A nanobody against ribosomal protein eL20, substitution by substitution

The starting design was a 124-residue nanobody (VHH), modelled with its CDR2 and CDR3 against a helix and a strand of large ribosomal subunit protein eL20 from Candidatus Nanopusillus sp. All structures and binding outcomes here were estimated computationally, and none was measured.

Target sequence: MDKKVFRIKGVIVKRKLLRPKIKKEGLPTYRRVVITFERELVAVNEKDALEKIYSLYGGIHRVKRFQIKIKEIKEVPIEEVKDLQLKKFLLAIQNGEI

Starting nanobody: QVKLEESGGGLVQAGGSLRLSCAASERTTSIIEMAWFRQAPGAEREFVAVILVSSGSAYYADSVKGRFTISRDNAKVTVYLQMNNLKREDTAVYFCAVDEFIGLSDNWEDYDYWGQGTQVTVSS

The two are predicted to dock like this:
């Protein structure tokens, strides 16, 4: 089995337009929004894991790659996996059930 | 703000070896990944190798795979590039670059901090 589990931690940085009900002063205002994330996923190496993270957030949050700041990538053993559905899936594979 | 010091360059005959070092200054932020790029006269900077400092995982340009090895010193924030079986086409100024985030990128535009460079010259 050449695939591994990686835990990836990082942030997504967005600008969010504040939407007052009545426009004041004629200029829009923006708020910097920082979303922290932690994901566990299956990949063959760190480069593969990075591409999967970019694809995931590009589809879900319409996030550009430069907005995604990765702070940590760590290979984790199955027993340390936090995502219970992923852990069940990995254990089923290990046990020959799928 | 971030200072990187490359060393180990010089003149070497084809087939020879050199070991480059890149040390971050005491005022650097945490080093997460470090890369080597090189630039021959009249060319763009070319990716050579990158290392994820925490794990030691390394990735190489195809042109140097099997000949060059990037490594790190866990006791210091120092990264090395061992260059073996050097060829004339390896002649370039070698730069180390640091990224505060993990990207493992072969694009020089993705790196924020750069050293001054060290000349490697491979003679016939």
């Amino acid at each position: 089995m050449d695939k591994k589990v990686f835990r990836i931690k990082g942030v997504i940085v967005k600008r969010k337009l504040l939407r007052p009900k009545i426009k004041k002063e004629g200029l829009p205002t923006y708020r910097r929004v920082v979303i922290t994330f932690e994901r566990e996923l299956v990949a063959v190496n760190e480069k593969d894991a990075l591409e999967k993270i970019y694809s995931l957030y590009g589809g879900i949050h319409r996030v550009k790659r430069f907005q995604i700041k990765i702070k940590e990538i760590k290979e984790v053993p199955i027993e340390e996996v936090k995502d219970l559905q992923l852990k069940k899936f990995l254990l089923a594979i290990q046990n020959g059930e799928i | 703000q971030v200072k990187l010091e490359e060393s180990g360059g010089g003149l070497v005959q084809a087939g020879g070896s050199l070991r480059l070092s890149c040390a971050a200054s005491e005022r650097t932020t945490s080093i997460i990944e470090m890369a080597w790029f090189r630039q021959a006269p009249g060319a763009e900077r070319e990716f050579v190798a990158v290392i994820l400092v925490s794990s030691g995982s390394a990735y190489y340009a195809d042109s140097v795979k099997g000949r060059f090895t990037i490594s790190r010193d866990n006791a210091k924030v120092t990264v090395y590039l061992q260059m073996n079986n050097l060829k004339r086409e390896d002649t370039a100024v070698y730069f180390c670059a640091v990224d505060e985030f993990i990207g493992l990128s072969d694009n020089w535009e993705d790196y924020d901090y750069w050293g001054q460079g060290t000349q490697v010259t491979v003679s016939s």

Numbering runs sequentially along each chain, without an antibody scheme. In CDR2, Leu52 rested against the target's Glu46, while Ser57 and Tyr59 hydrogen bonded to it. In CDR3, Phe101 and Ile102 lay along the target strand from Lys69 to Ile73, and Leu104 sat against the helix. Every substitution below is in the nanobody, and each variant was compared with the reference, the best design up to that point.

The first variant was I102V+G103V+L104F. Ile102 had contacted the target's Leu50 and Ile70 through Ile73, with a backbone hydrogen bond to Ile70. Gly103 had grazed the target's Leu50 and Tyr54, and Leu104 had met its Glu46, Lys47 and Leu50. The takeaway was that predicted binding deteriorated. No reliable pose emerged, so the new contacts were unknown, but reshaping three consecutive residues may have spoiled the loop's fit.

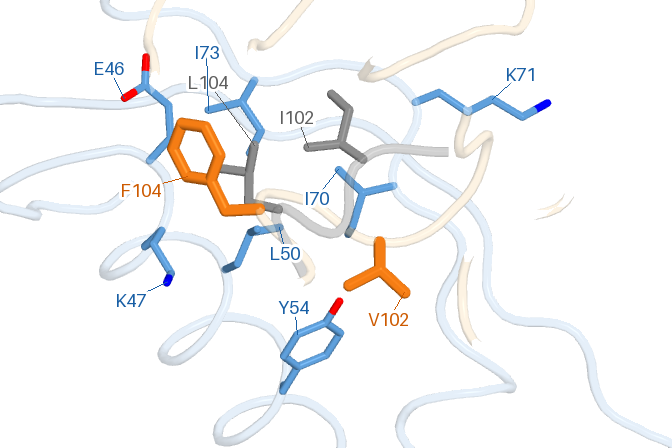
I102V and L104F overlaid on the earlier pose near target Leu50 and Ile70, with old side chains gray, new ones orange and target residues blue. Each close-up shows one of several predicted models, with close polar atoms joined by dashes; only those that persist from model to model count as bonds in the text.

F101N+L104I changed the ring lying against the target's Lys69 and Lys71, along with the leucine on its helix. The modelled interaction suffered, and the placement became uncertain. Asparagine offers little nonpolar surface to lysine's carbon chain, and isoleucine branches closer to the backbone than leucine, so either could have loosened the packing.

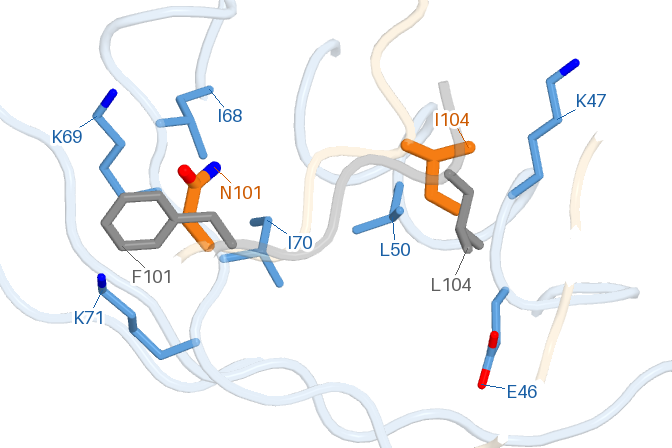
L104I and F101N near target Lys47, Leu50, Lys69 and Lys71.

F101W+L104Q replaced the same strand and helix contacts. Relative to the reference, it seemed to disfavor the predicted complex, and no dependable pose was found. Tryptophan may have been too bulky, or glutamine too polar beside the target's Leu50.

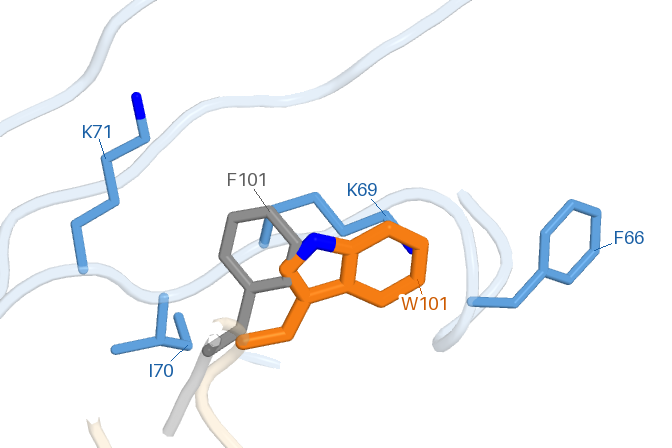
F101W superimposed on the earlier pose near target Lys69 and Lys71.

Next came Y59K+F101Y. Tyr59 had hydrogen bonded to the side chain and backbone of the target's Glu46 and leaned on Lys47, while Phe101 had met the strand lysines. The pair hurt predicted binding and left the pose unresolved. Lysine could in principle pair with Glu46, but it lacks tyrosine's flat surface and would bring positive charge near Lys47.

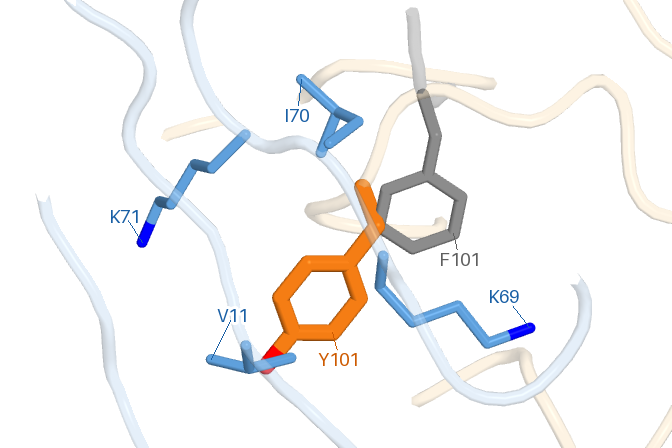
F101Y beside target Lys69, Ile70 and Lys71.

I32M+F101L+I102L altered both strand-contacting residues and Ile32 in CDR1, which had only brushed the target's Lys71. Computed binding deteriorated, with no trustworthy placement. All three replacements were hydrophobic, which suggested that shape mattered as well as greasiness.

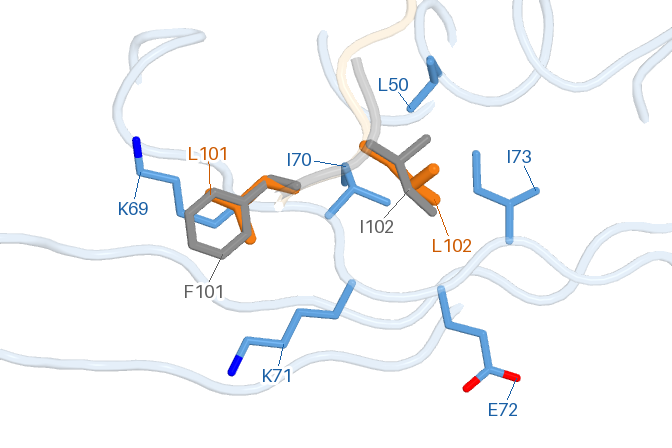
I102L and F101L laid over the earlier pose along target Lys69 through Ile73.

I32V+Y59R trimmed that marginal Lys71 contact and replaced the tyrosine bonded to the target's Glu46. The predicted interaction suffered, and the nanobody found no clear position. As with lysine, a flexible positive side chain may have been a poor substitute for the ring, though I32V could also have contributed.

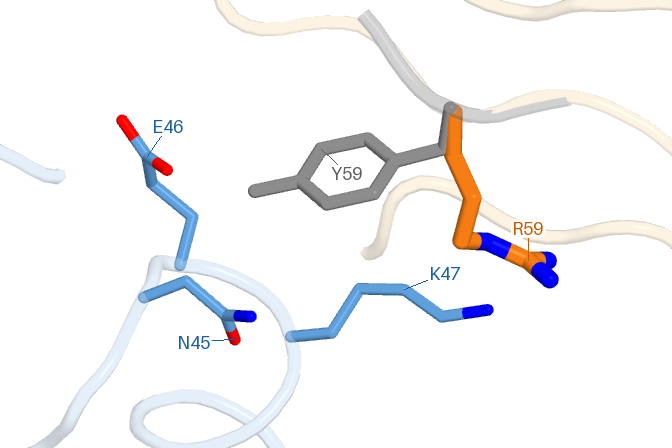
Y59R overlaid on the earlier pose near target Asn45, Glu46 and Lys47.

L52M+F101I changed the leucine against the target's Glu46 and the ring against Lys69 and Lys71. Complex formation looked less favorable in the prediction, which gave no convincing pose. Methionine's flexibility or the loss of the flat aromatic face could have been responsible.

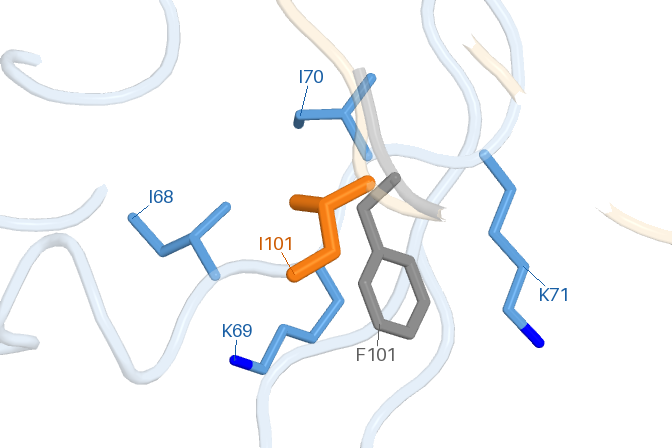
F101I superimposed on the earlier pose beside target Lys69 and Lys71.

Then there was I32D+S57G+Y59F. Ile32 had skimmed the target's Lys71, and Ser57 and Tyr59 had both hydrogen bonded to Glu46. It hurt modelled binding and produced no reliable pose, so the starting design remained the reference. Removing both hydroxyls aimed at Glu46 was a plausible cause, since a partly buried carboxylate needs donors.

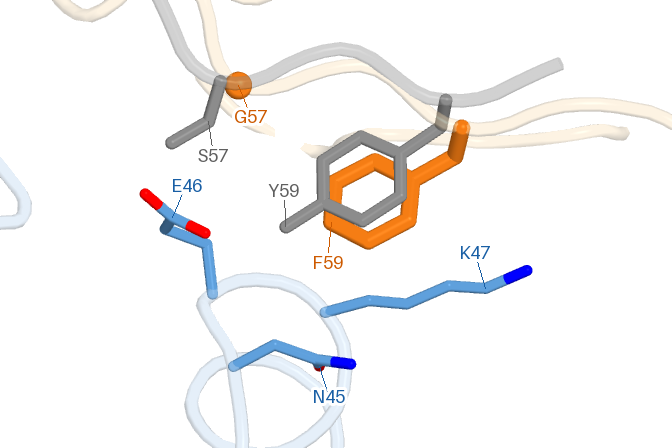
Y59F and S57G near target Asn45, Glu46 and Lys47.

G103S+E109R changed two CDR3 residues. Gly103 had been at the fringe of the target's Leu50 and Tyr54, and Glu109 had made no consistent contact. Predicted binding improved greatly, and this became the reference. Ser103 stayed at the fringe, Arg109 made no lasting contact, and Ile102 actually lost its packing with Leu50. The contacts did not explain the gain, although serine might have steadied the loop, being less flexible than glycine.

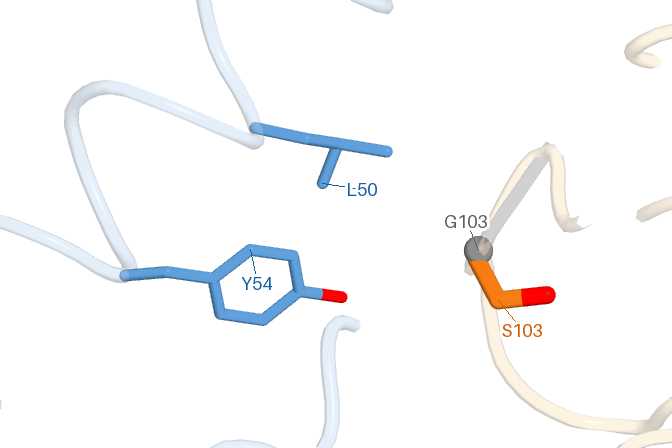
G103S near target Leu50 and Tyr54.

On that background, L52M+S55D replaced two neighbors of the target's Glu46, with Leu52 resting against it and Ser55 just reaching it. The computed interaction suffered badly, and the pose was indeterminate. Aspartate so near a glutamate would be expected to repel it, though methionine's share was unknown.

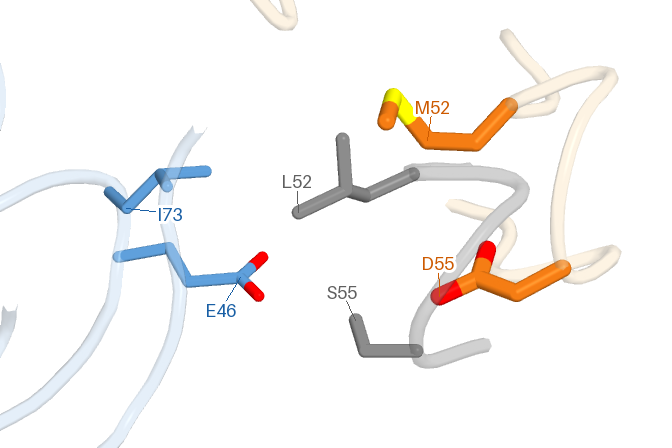
L52M and S55D near target Glu46 and Ile73.

S55D+F101N combined the same change beside the target's Glu46 with replacement of the ring, which now spanned Lys69, Ile70 and Lys71. It strongly disfavored the predicted complex and could not be placed reliably. Charge repulsion and lost nonpolar surface were both plausible, and both substitutions had appeared in earlier losing variants.

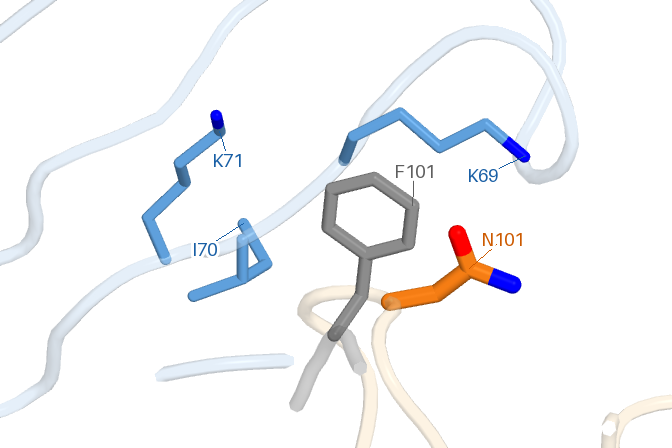
F101N laid over the earlier pose beside target Lys69, Ile70 and Lys71.

I32Y+S55N+Y59S came next, changing the light contacts with the target's Lys71 and Glu46 and the tyrosine between Glu46 and Lys47. It hurt predicted binding severely, leaving no credible pose. Ser59 retained a hydroxyl but probably could not reach as far as tyrosine's did.

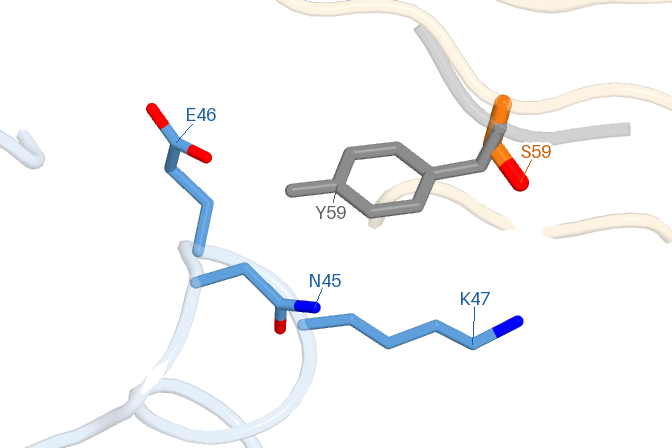
Y59S near target Asn45, Glu46 and Lys47.

I102Y+L104Y put rings in place of the isoleucine along the target's Ile70 through Ile73 and the leucine against its helix. Modelled binding deteriorated sharply, without a settled pose. Two large, polar-tipped side chains may have crowded the space between helix and strand.

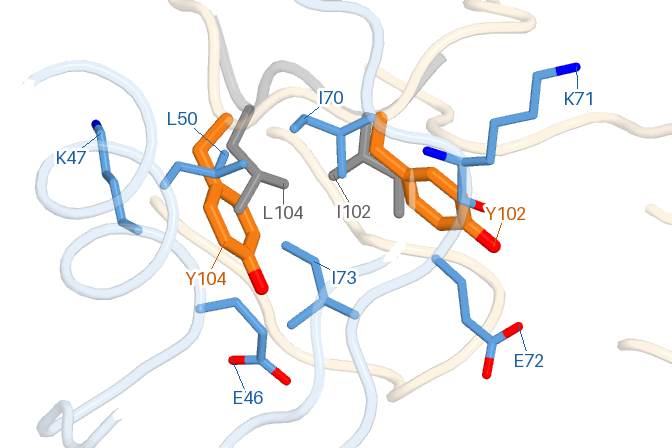
I102Y and L104Y overlaid on the earlier pose near target Lys47, Leu50, Ile70 and Ile73.

A58G+W108P+D112E changed one CDR2 residue and two in CDR3, none of which had been in regular contact with the target. The predicted interaction benefited, and all three were carried into the new reference. They still made no persistent contacts, but the nanobody's Ser55 gained a hydrogen bond to the target's Glu46. Altered loop geometry may have brought it into range, although no single substitution could be credited.

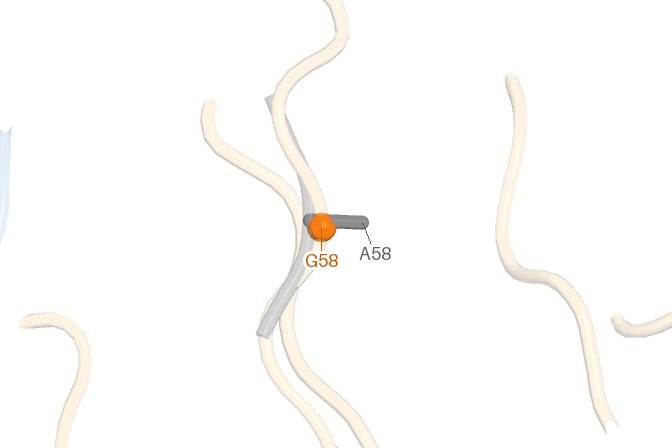
A58G, with no target residue close enough to be drawn.

S57R+I102V replaced a serine hydrogen bonded to the target's Glu46 and shortened the isoleucine along its strand. Relative to the reference, the complex was predicted to be much less favorable. Arg57 lay against Glu46 and formed a salt bridge with it, but also came close to the target's like-charged Lys4. Val102 kept the backbone bond to Ile70 and touched Leu50, Ile70 and Ile73, but lost Lys71 and Glu72. Repulsion and reduced strand coverage may have outweighed the salt bridge.

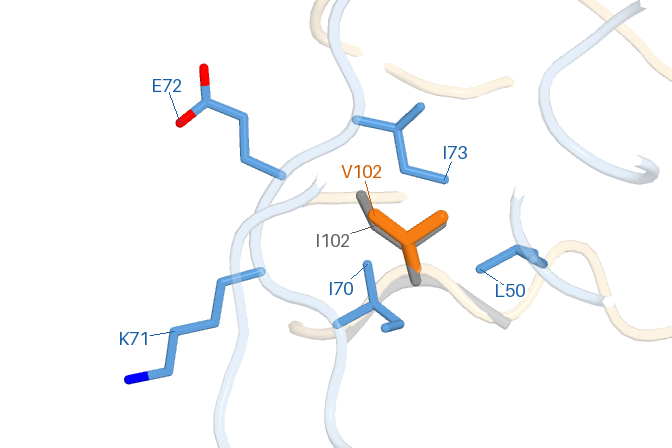
I102V near target Leu50 and Ile70 through Ile73.

Next was S55V+I102Y+S103F. Ser55 had been bonded to the target's Glu46, Ile102 had followed the strand, and Ser103 had grazed the target's Leu50 and Tyr54. It hurt computed binding badly, and no firm pose emerged. Valine could not supply the side-chain hydrogen bond, and the adjacent rings may have overfilled the CDR3 site.

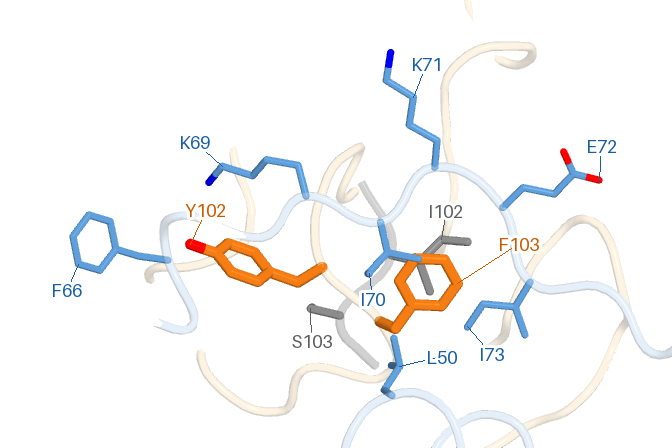
I102Y and S103F superimposed on the earlier pose near target Leu50 and Lys69 through Ile73.

T29D+I32K introduced charges at two CDR1 positions, neither of which held a stable target contact in the reference. Predicted binding improved, making this the new reference. Asp29 made no consistent contact, and Lys32 only brushed the target's Lys71, a like charge, so the contacts offered no explanation. Replacing a hydrophobic residue at the rim may have suited the loop.

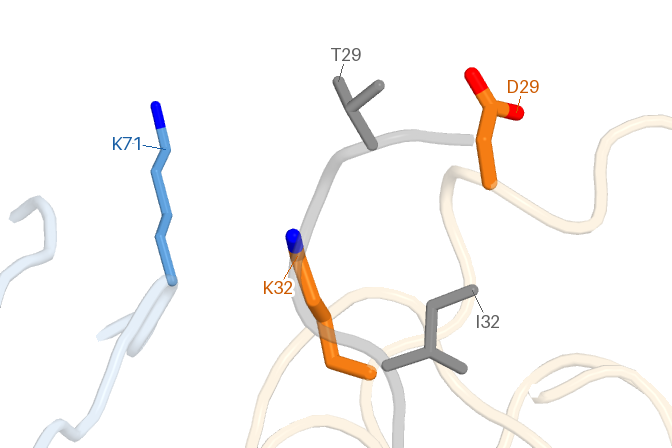
I32K and T29D, with target Lys71.

S54Y+I102F enlarged the nanobody's Ser54, which had skimmed the target's Ile73, and Ile102, which now contacted Ile70, Glu72 and Ile73. The modelled interaction suffered heavily. Yet the nanobody's new Tyr54 hydrogen bonded to Glu46 and lay against Ile73, while Phe102 kept the backbone bond and added Leu50 and Lys71. Tyr59 lost a contact it had acquired with the target's Asn45, so the extra bulk may have shifted the nanobody into a poorer fit despite the added contacts.

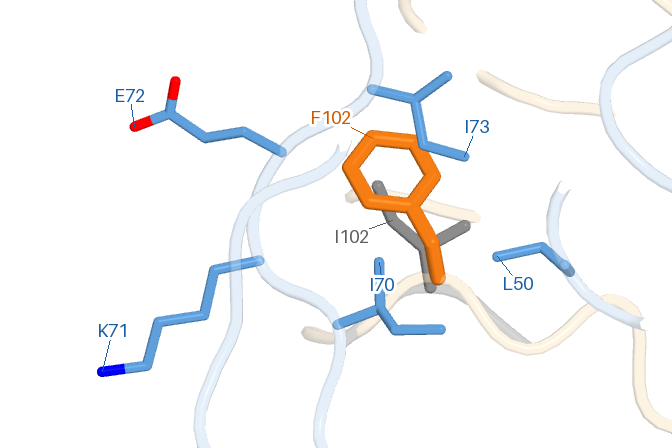
I102F near target Leu50 and Ile70 through Ile73.

F101Y+L104F changed the ring against the target's Lys69 and Lys71 and the leucine against Glu46, Lys47 and Leu50, which by now also made a backbone hydrogen bond to Lys47. It seemed to disfavor the predicted complex. Tyr101 kept both lysine contacts. Phe104 kept the helix packing and reached Ile73, but the bond to Lys47 disappeared, as did Tyr59's contact with Asn45. The larger ring at 104 may have nudged the helix contacts out of alignment.

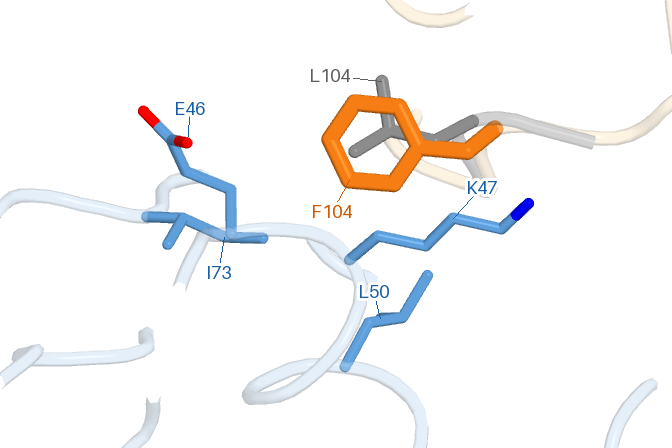
L104F near target Glu46, Lys47, Leu50 and Ile73.

The best design overall carried T29D+I32K+A58G+G103S+W108P+E109R+D112E. It was predicted to bind far better than the start, and its interface was modelled with confidence.

Final nanobody: QVKLEESGGGLVQAGGSLRLSCAASERTDSIKEMAWFRQAPGAEREFVAVILVSSGSGYYADSVKGRFTISRDNAKVTVYLQMNNLKREDTAVYFCAVDEFISLSDNPRDYEYWGQGTQVTVSS

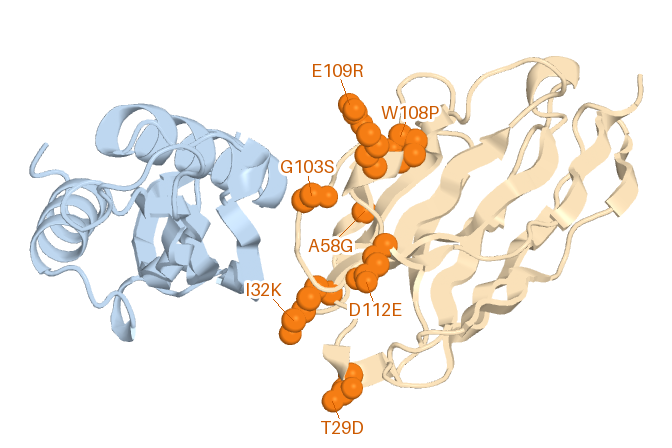
The final complex, with the target pale blue, the nanobody pale orange and the substituted side chains as orange spheres.

The predictions favored surrounding the target's Glu46 with neutral hydrogen-bond donors from Ser55, Ser57 and Tyr59, with Leu52 alongside and the tyrosine ring against Asn45 and Lys47. Along the target strand they favored phenylalanine at 101 against Lys69 and Lys71, and isoleucine at 102, its backbone bonded to Ile70. Against the helix they favored leucine at 104, with a small serine before it at 103.

They disfavored variants that removed those hydroxyls, put charged residues around Glu46, or changed the size or shape of Phe101, Ile102 or Leu104. Since substitutions always came in groups, these preferences were inferred from combinations. Every predicted gain kept that core intact and changed residues at its edge or away from the target.